# Side-chain changes in a minibinder against a Methanomicrobia peptidase A2 domain-containing protein

Target sequence: MGRVFREVKIRSNIGEDEVRALFDTGASRTFIRNDIAKKIGSLVELRRPRIATLGDGENKIKIKEGIFLEISLDDYVISTDADVSDKLAHELIIGASTMQEWGIVVDAESEKVVIKERKTSFELV

Starting binder, 64 residues: SVEARIERILVDLKERRVKFYLEGRTPDGKIRLHPTTVEGDPAEILADREAVVEEFRRRLEAFQ

Folding the sequences together gives this model.
Amino acid sequence: MGRVFREVKIRSNIGEDEVRALFDTGASRTFIRNDIAKKIGSLVELRRPRIATLGDGENKIKIKEGIFLEISLDDYVISTDADVSDKLAHELIIGASTMQEWGIVVDAESEKVVIKERKTSFELV
Amino acid sequence: SVEARIERILVDLKERRVKFYLEGRTPDGKIRLHPTTVEGDPAEILADREAVVEEFRRRLEAFQ
């Protein structure tokens, strides 16, 4: 249920754009709409296509391509891979895996996105 | 001047890889967060971790 919109600058190997990003804790991965992705970067074919479920839990889309992104959020620039799809209503969806990875917290009540201080660590998996 | 460090290390002995979470600080005041995974023997990868940091620093410097 955590959904917040923010304007962000994104960049890849060809160019950059400012987009309205949806921070969505219900989406497991980060997705970018195909038209935006093609404008700023080179698409990379995935070795194996994957099935992704959008944040509503009902719509499944096939993902065949990805793109490298740098996302500017406040003083941070975050590197991540994003799944590319032409089936998105939103320009960019930042999902749970990216948010957990970097301590990005969504407060739907205040409609704010903050990056928490991350703890230095060494972990075995 | 560009500064870089390892923020976090995740070692996967079974899959034989190490994931480094890198943090760079650039003169424009930005904090750059970059994950990188190195495949291979974790002991050898960790022994050479400063090379990972230096490559990241070099790329940030070139990007400026």
């Amino acid at each position: 249920m955590g959904r917040v919109f923010r304007e962000v600058k994104i960049r890849s190997n060809i160019g950059e754009d400012e987009v309205r990003a949806l921070f969505d804790t219900g989406a497991s991965r980060t997705f970018i709409r195909n038209d935006i992705a093609k404008k700023i970067g080179s698409l990379v074919e995935l070795r194996r296509p994957r099935i992704a479920t959008l944040g509503d839990g009902e719509n499944k889309i096939k993902i065949k391509e990805g793109i490298f992104l740098e996302i500017s959020l406040d003083d941070y620039v975050i590197s991540t891979d994003a799944d590319v799809s032409d089936k998105l209503a939103h320009e960019l969806i930042i999902g749970a895996s990216t948010m957990q990875e970097w301590g990005i917290v969504v407060d739907a009540e205040s409609e704010k996105v903050v990056i928490k201080e991350r703890k230095t660590s060494f972990e075995l998996v | 001047s560009v500064e870089a460090r390892i923020e976090r290390i995740l070692v996967d002995l079974k899959e034989r890889r190490v994931k480094f979470y890198l943090e760079g600080r650039t003169p424009d005041g930005k904090i750059r967060l970059h994950p990188t995974t190195v495949e291979g023997d974790p002991a050898e990868i960790l022994a050479d971790r400063e090379a990972v940091v230096e490559e990241f620093r070099r790329r940030l410097e070139a990007f400026q």

The binder meets this peptidase A2 domain-containing protein along two stretches. Its first strand pairs backbone to backbone with the target's tail, Ser121 to Val125, and its third strand pairs with target Asp75 to Ser79. Binder Leu33 sits against a hydrophobic patch formed by target Tyr76, Ile78 and Trp102, while target Glu101 and Arg118 offer salt bridges.

All structures and outcomes here are computational predictions, with no experimental confirmation.

## Glu7Lys, Val11Gly and Leu46Tyr

Predicted affinity falls sharply with these changes, and no reliable binding mode emerges. Lys7 puts a positive charge where glutamate pairs with target Arg118, Gly11 removes packing against target Phe122 and Leu124, and Tyr46 enlarges a helix residue touching that same Phe122. Any of them could be responsible.

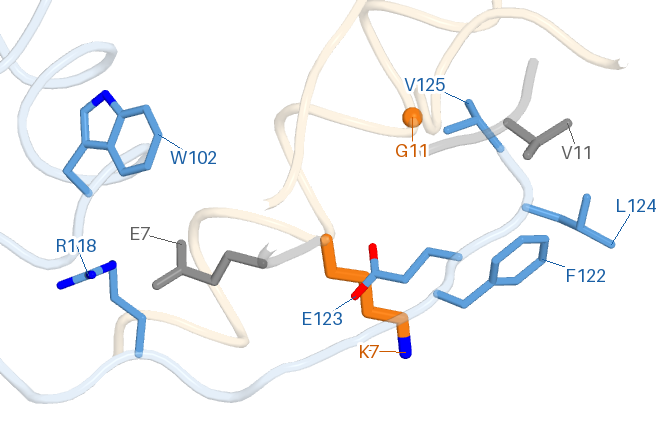
Glu7Lys and Val11Gly overlaid on the parent's pose, with old side chains gray, new ones orange, and target residues, including Arg118, Phe122 and Leu124, blue. In every panel, a dashed line is a polar contact in that particular model; the text counts only contacts that most of the models share.

## Leu33Phe

Leu33Phe underperforms badly in silico. The parent's leucine nestles among target Tyr76, Ile78, Trp102 and Arg118, whereas the candidate cannot be placed with confidence. Both side chains are hydrophobic, so the ring's size or shape is the likely problem.

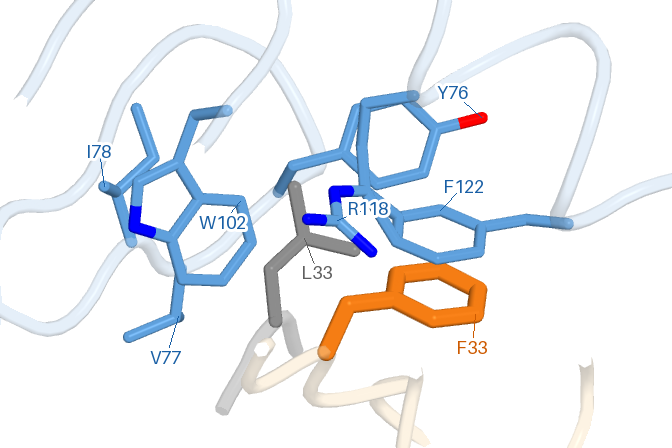
Leu33Phe with target Tyr76, Ile78, Trp102 and Arg118.

## Asp12Phe

Computed binding goes far down with Asp12Phe. The first-strand aspartate only grazes target Val125, yet replacing it leaves the complex uncertain. The contacts don't explain this loss.

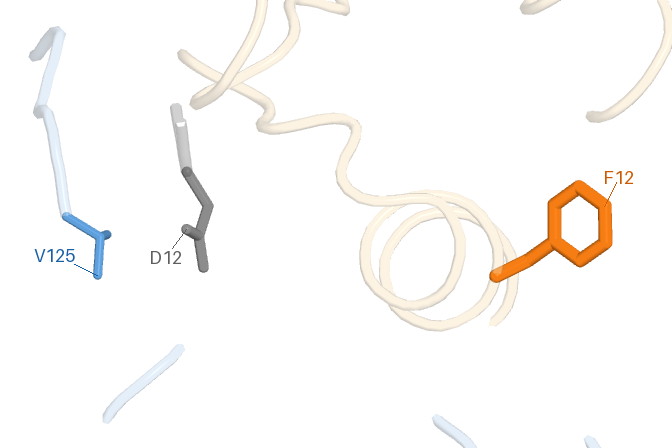
Asp12Phe overlaid on the parent's pose beside target Val125.

## Leu10Glu, Leu13Pro and Leu33Tyr

This candidate is far inferior by the score and has no dependable pose. Glu10 puts a charge where leucine lies against target Glu123 and Val125, Pro13 constrains a loop position with no steady target contact, and Tyr33 brings a ring to the hydrophobic patch. The last echoes Leu33Phe, though the effects cannot be separated.

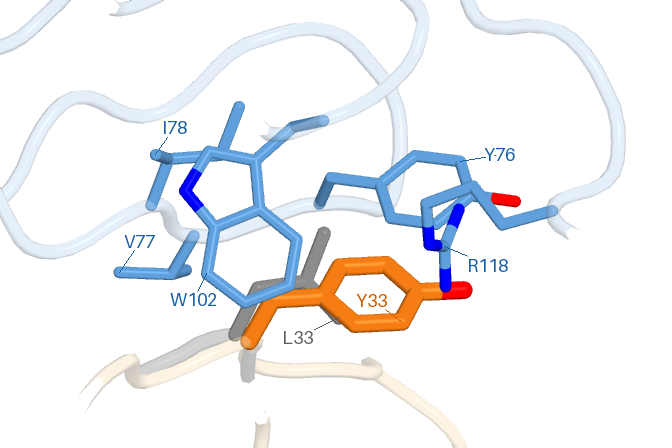
Leu33Tyr overlaid on the parent's pose with target Tyr76, Ile78 and Trp102.

## Ile31Met, Arg32Asn and Leu46Ser

Together these are expected to reduce affinity greatly. In the parent, third-strand Ile31 and Arg32 rest on target Tyr76 and Val77, and binder Leu46 meets target Phe122. The candidate's placement is unresolved, perhaps because asparagine suits a strand poorly and serine offers little hydrophobic surface.

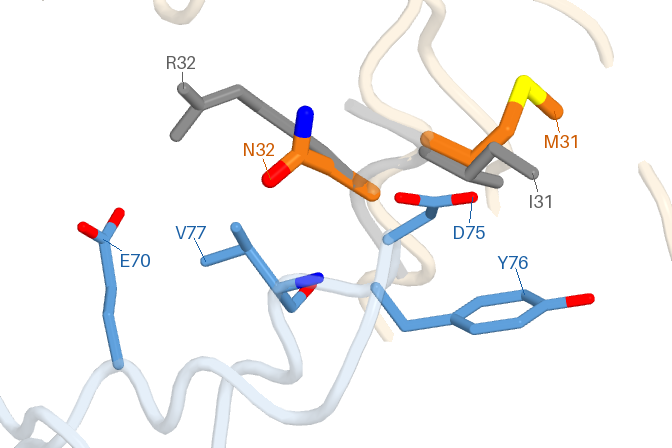
Ile31Met and Arg32Asn overlaid on the parent's pose near target Glu70, Tyr76 and Val77.

## Glu23Arg

Predicted affinity rises with Glu23Arg. This second-strand position trades a salt bridge to target Arg118 for packing and a salt bridge with target Glu117, plus a hydrogen bond to target Tyr76. Arginine's long, positively charged side chain plausibly lets it reach both.

Elsewhere, binder Arg5 gains bonds to target Glu117 and the Arg118 backbone, and binder Ile6 to target Thr120, while binder Lys30 leaves target Val77. This candidate becomes the parent.

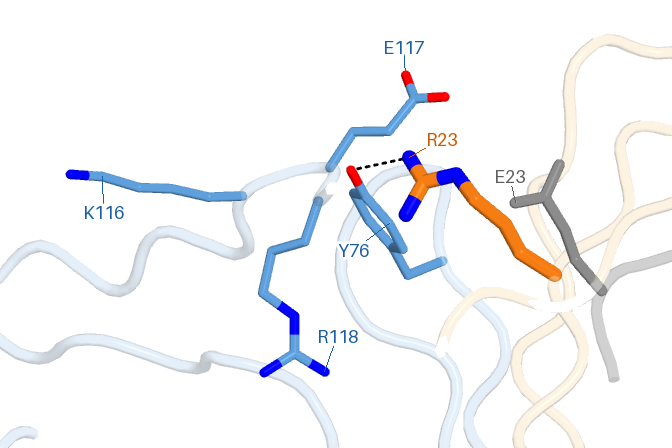
Glu23Arg with target Tyr76, Glu117 and Arg118.

## Leu33Phe with Arg23 in place

On the new parent, Leu33Phe sends computed binding steeply down. Leucine's fit against target Tyr76, Ile78 and Trp102 again gives way to an uncertain complex, so the Arg23 contacts do not compensate.

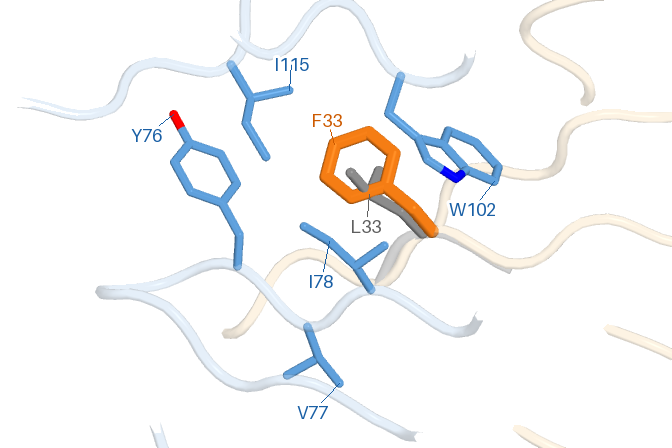
Leu33Phe with target Tyr76, Ile78, Trp102 and Ile115.

## Leu10Phe, Leu33Lys and Pro35Leu

The combination underperforms heavily in silico, with no trustworthy pose. Lys33 would bring a charge into the hydrophobic patch, which is usually costly. However, the candidate also replaces Leu10, which touches target Glu123, and Pro35, which lies against target Ser79 and Trp102.

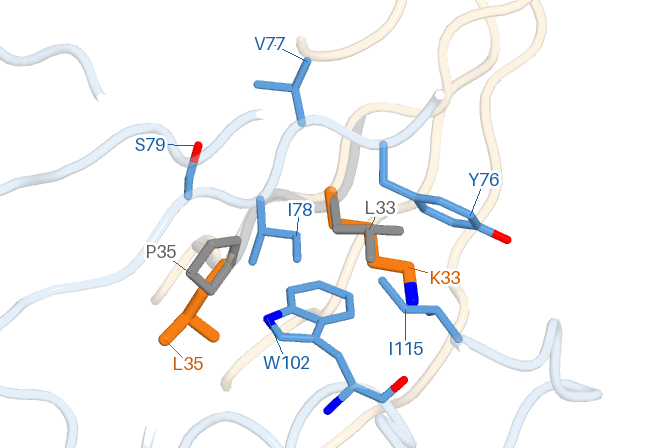
Leu33Lys and Pro35Leu overlaid on the parent's pose with target Tyr76, Ser79 and Trp102.

## Glu7Asp, Lys30Asn and Leu33Tyr

A large fall in predicted affinity follows, and the binding mode is unclear. Asp7 keeps its charge but has less reach toward target Arg118, and Asn30 replaces a lysine resting on target Asp75. Tyr33 is a natural suspect, given how phenylalanine fares there alone.

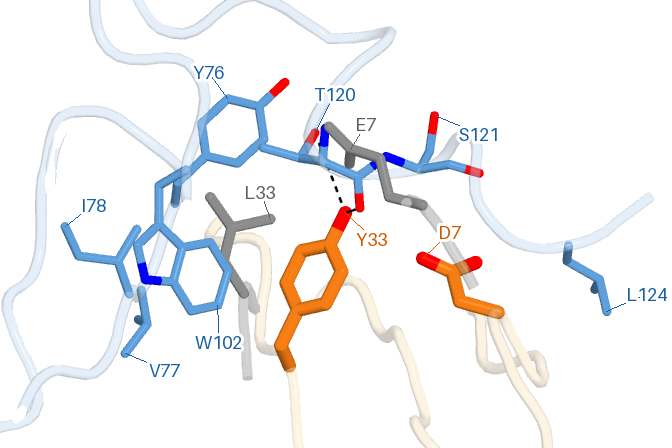
Leu33Tyr and Glu7Asp with target Tyr76, Trp102 and Ser121.

## Lys19Arg, Arg32Tyr and His34Thr

This candidate outperforms the parent in silico, and all three changes carry forward. The contacts don't show why. Arg19 only brushes target Glu101, where lysine makes a salt bridge. Tyr32 keeps the packing on target Val77 but loses arginine's bridge to target Glu70, and Thr34 gives up histidine's hydrogen bond to target Ser79.

Tyrosine and threonine both favor strands, so a steadier third strand is one possibility, but no single change can be credited.

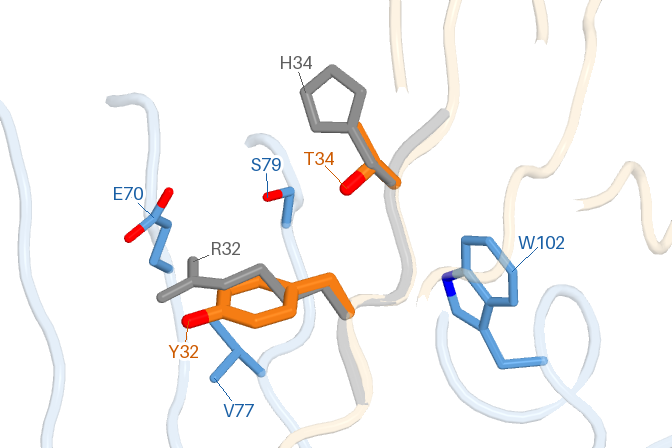
His34Thr and Arg32Tyr with target Glu70, Val77, Ser79 and Trp102.

## Phe63Arg

Phe63Arg is expected to enhance affinity and joins the parent. The phenylalanine, near the end of the binder's helix, has no lasting target contact, whereas arginine forms a salt bridge with target Glu70. That attraction apparently outweighs the nearby like charge of target Arg11.

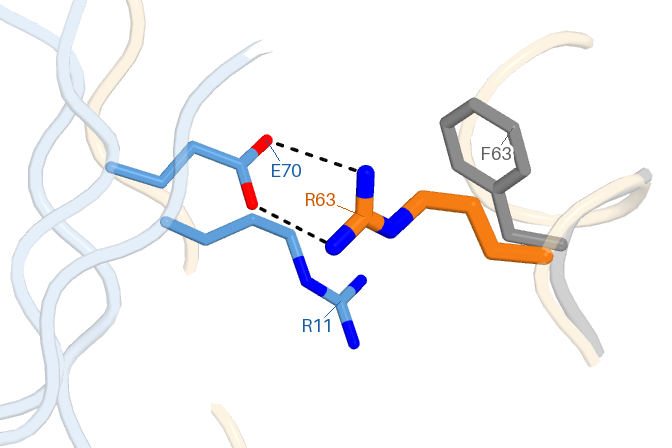
Phe63Arg with target Arg11 and Glu70.

## Leu13Ile, Arg23Leu and Leu46Lys

By the score, this set is much inferior. Leu23 loses arginine's bonds to target Tyr76 and Glu117, and binder Arg5 loses its polar contacts too. Ile13 gives up packing on target Leu124, and Lys46 loses a faint contact with target Phe122. The broken polar network probably matters, though its share is not isolated.

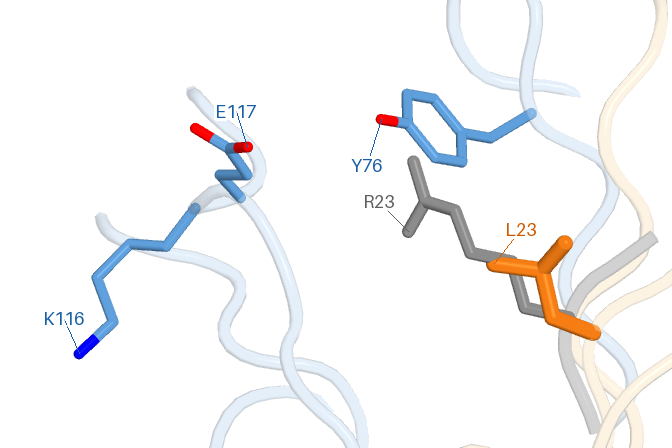
Arg23Leu with target Tyr76, Lys116 and Glu117.

## Arg5Met

Predicted affinity falls steeply with Arg5Met alone. The first-strand arginine bonds to target Glu117, Thr120 and the Arg118 backbone, while uncharged methionine merely skims Thr120. The binder shifts, and its Arg23 loses hold of target Tyr76 and Glu117, suggesting that the two arginines work as a unit.

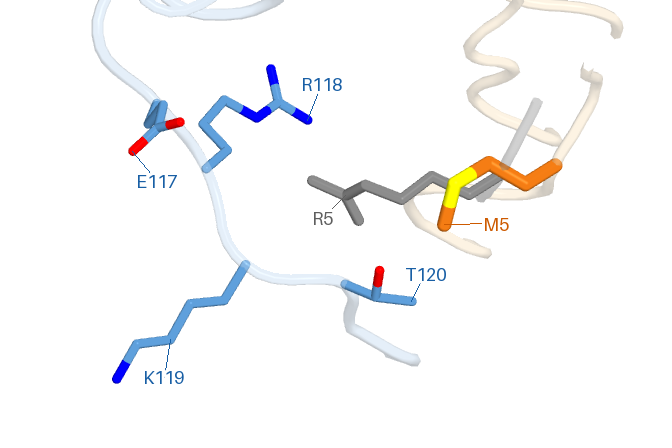
Arg5Met with target Glu117, Arg118 and Thr120.

## Arg19Asn

Computed binding is essentially unchanged by Arg19Asn, and the parent stays. In this parent, second-strand Arg19 does form a salt bridge with target Glu101. That bridge disappears, as does binder Tyr21's hydrogen bond to the same glutamate, while binder Val11 and Leu46 gain packing on target Phe122. Either the lost bonds add little or the packing offsets them.

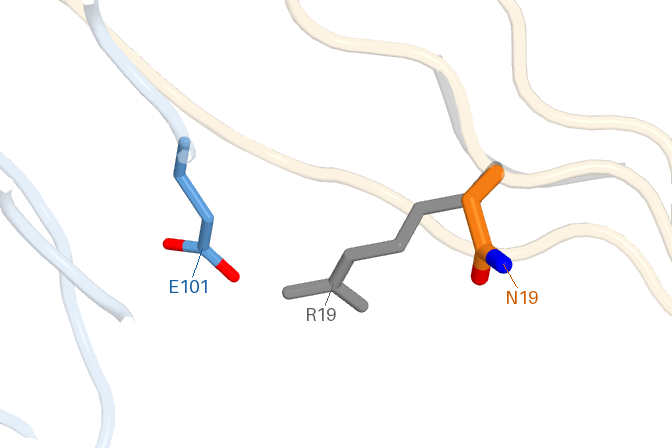
Arg19Asn with target Glu101.

## Thr36Val

Thr36Val is about level with the parent in silico and is not kept. Neither side chain at this third-strand position steadily touches the target. Binder Val11 and Leu46 again settle against target Phe122, without evident benefit.

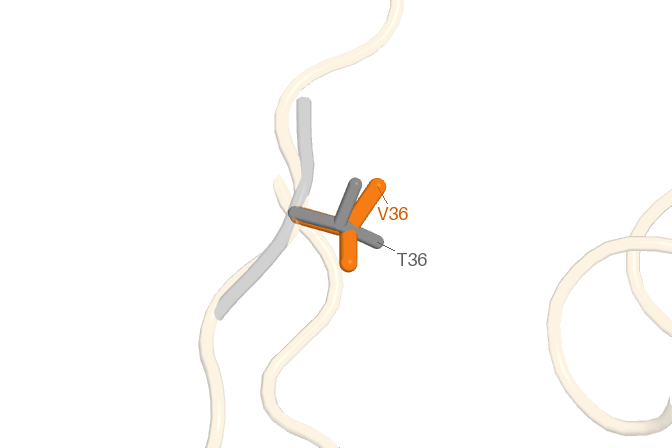
Thr36Val, with no target residue close enough to draw.

## Glu7Gln, Ile9Met and Asp12Thr

These first-strand changes are expected to reduce affinity severely, and the pose becomes unreliable. Gln7 lacks the charge that pairs with target Arg118. Met9 replaces a strand-favoring isoleucine lying against target Phe122, and Thr12 replaces an aspartate that now rests on target Val125. Each might disturb pairing with the target's tail.

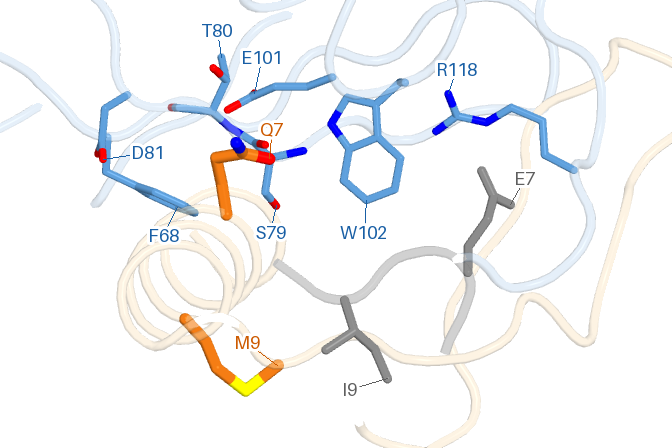
Glu7Gln and Ile9Met overlaid on the parent's pose, with target residues including Glu101, Trp102 and Arg118.

## Arg19Lys, Arg23Pro and Thr36Val

Computed binding goes down sharply, with no convincing complex. Lys19 and Val36 are each tolerated in earlier designs, which points toward Pro23. Proline cannot reproduce arginine's bonds to target Tyr76 and Glu117, and it tends to disrupt strands.

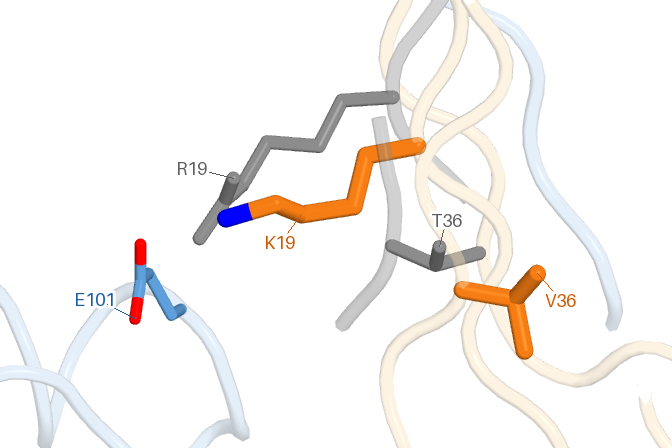
Arg19Lys and Thr36Val overlaid on the parent's pose, with target Glu101.

## The resulting design and what the target wants

The best design carries Lys19Arg, Glu23Arg, Arg32Tyr, His34Thr and Phe63Arg. It far outperforms the start in silico, and its interface is predicted with confidence.

Final sequence: SVEARIERILVDLKERRVRFYLRGRTPDGKIYLTPTTVEGDPAEILADREAVVEEFRRRLEARQ

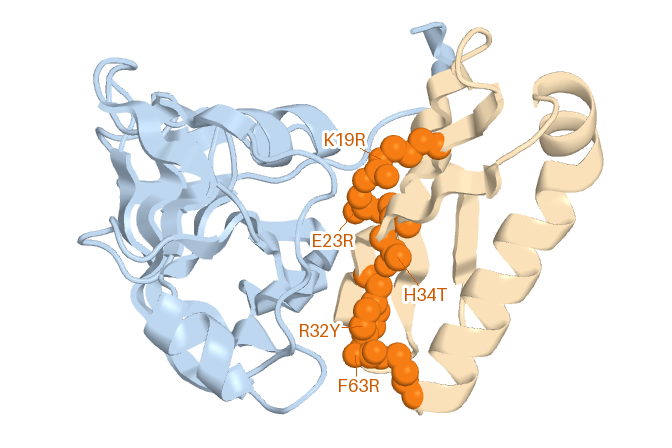
The whole final complex, with the target pale blue, the binder pale orange and side chains that differ from the start as orange spheres.

The predictions favor a binder that pairs with both target stretches, using Glu7, Ile9 and Val11 along the tail and Ile31 and Leu33 along target Asp75 to Ser79. Leucine is the preferred side chain of those tried at binder position 33, with Tyr21 and Pro35 helping it cover target Trp102.

Around that core, they favor arginines at binder positions 5 and 23 to share target Glu117, and another at 63 for target Glu70. Glutamate at 7, facing target Arg118, looks worth keeping, although it is only ever changed in combination. Binder positions 19 and 36 appear more forgiving.

The changes to avoid, by these predictions, are an aromatic ring at binder position 33, phenylalanine at 12, and loss of either arginine at target Glu117. On weaker evidence from combined changes, a charge at 33 and glycine or proline substitutions in the contacting strands are also disfavored.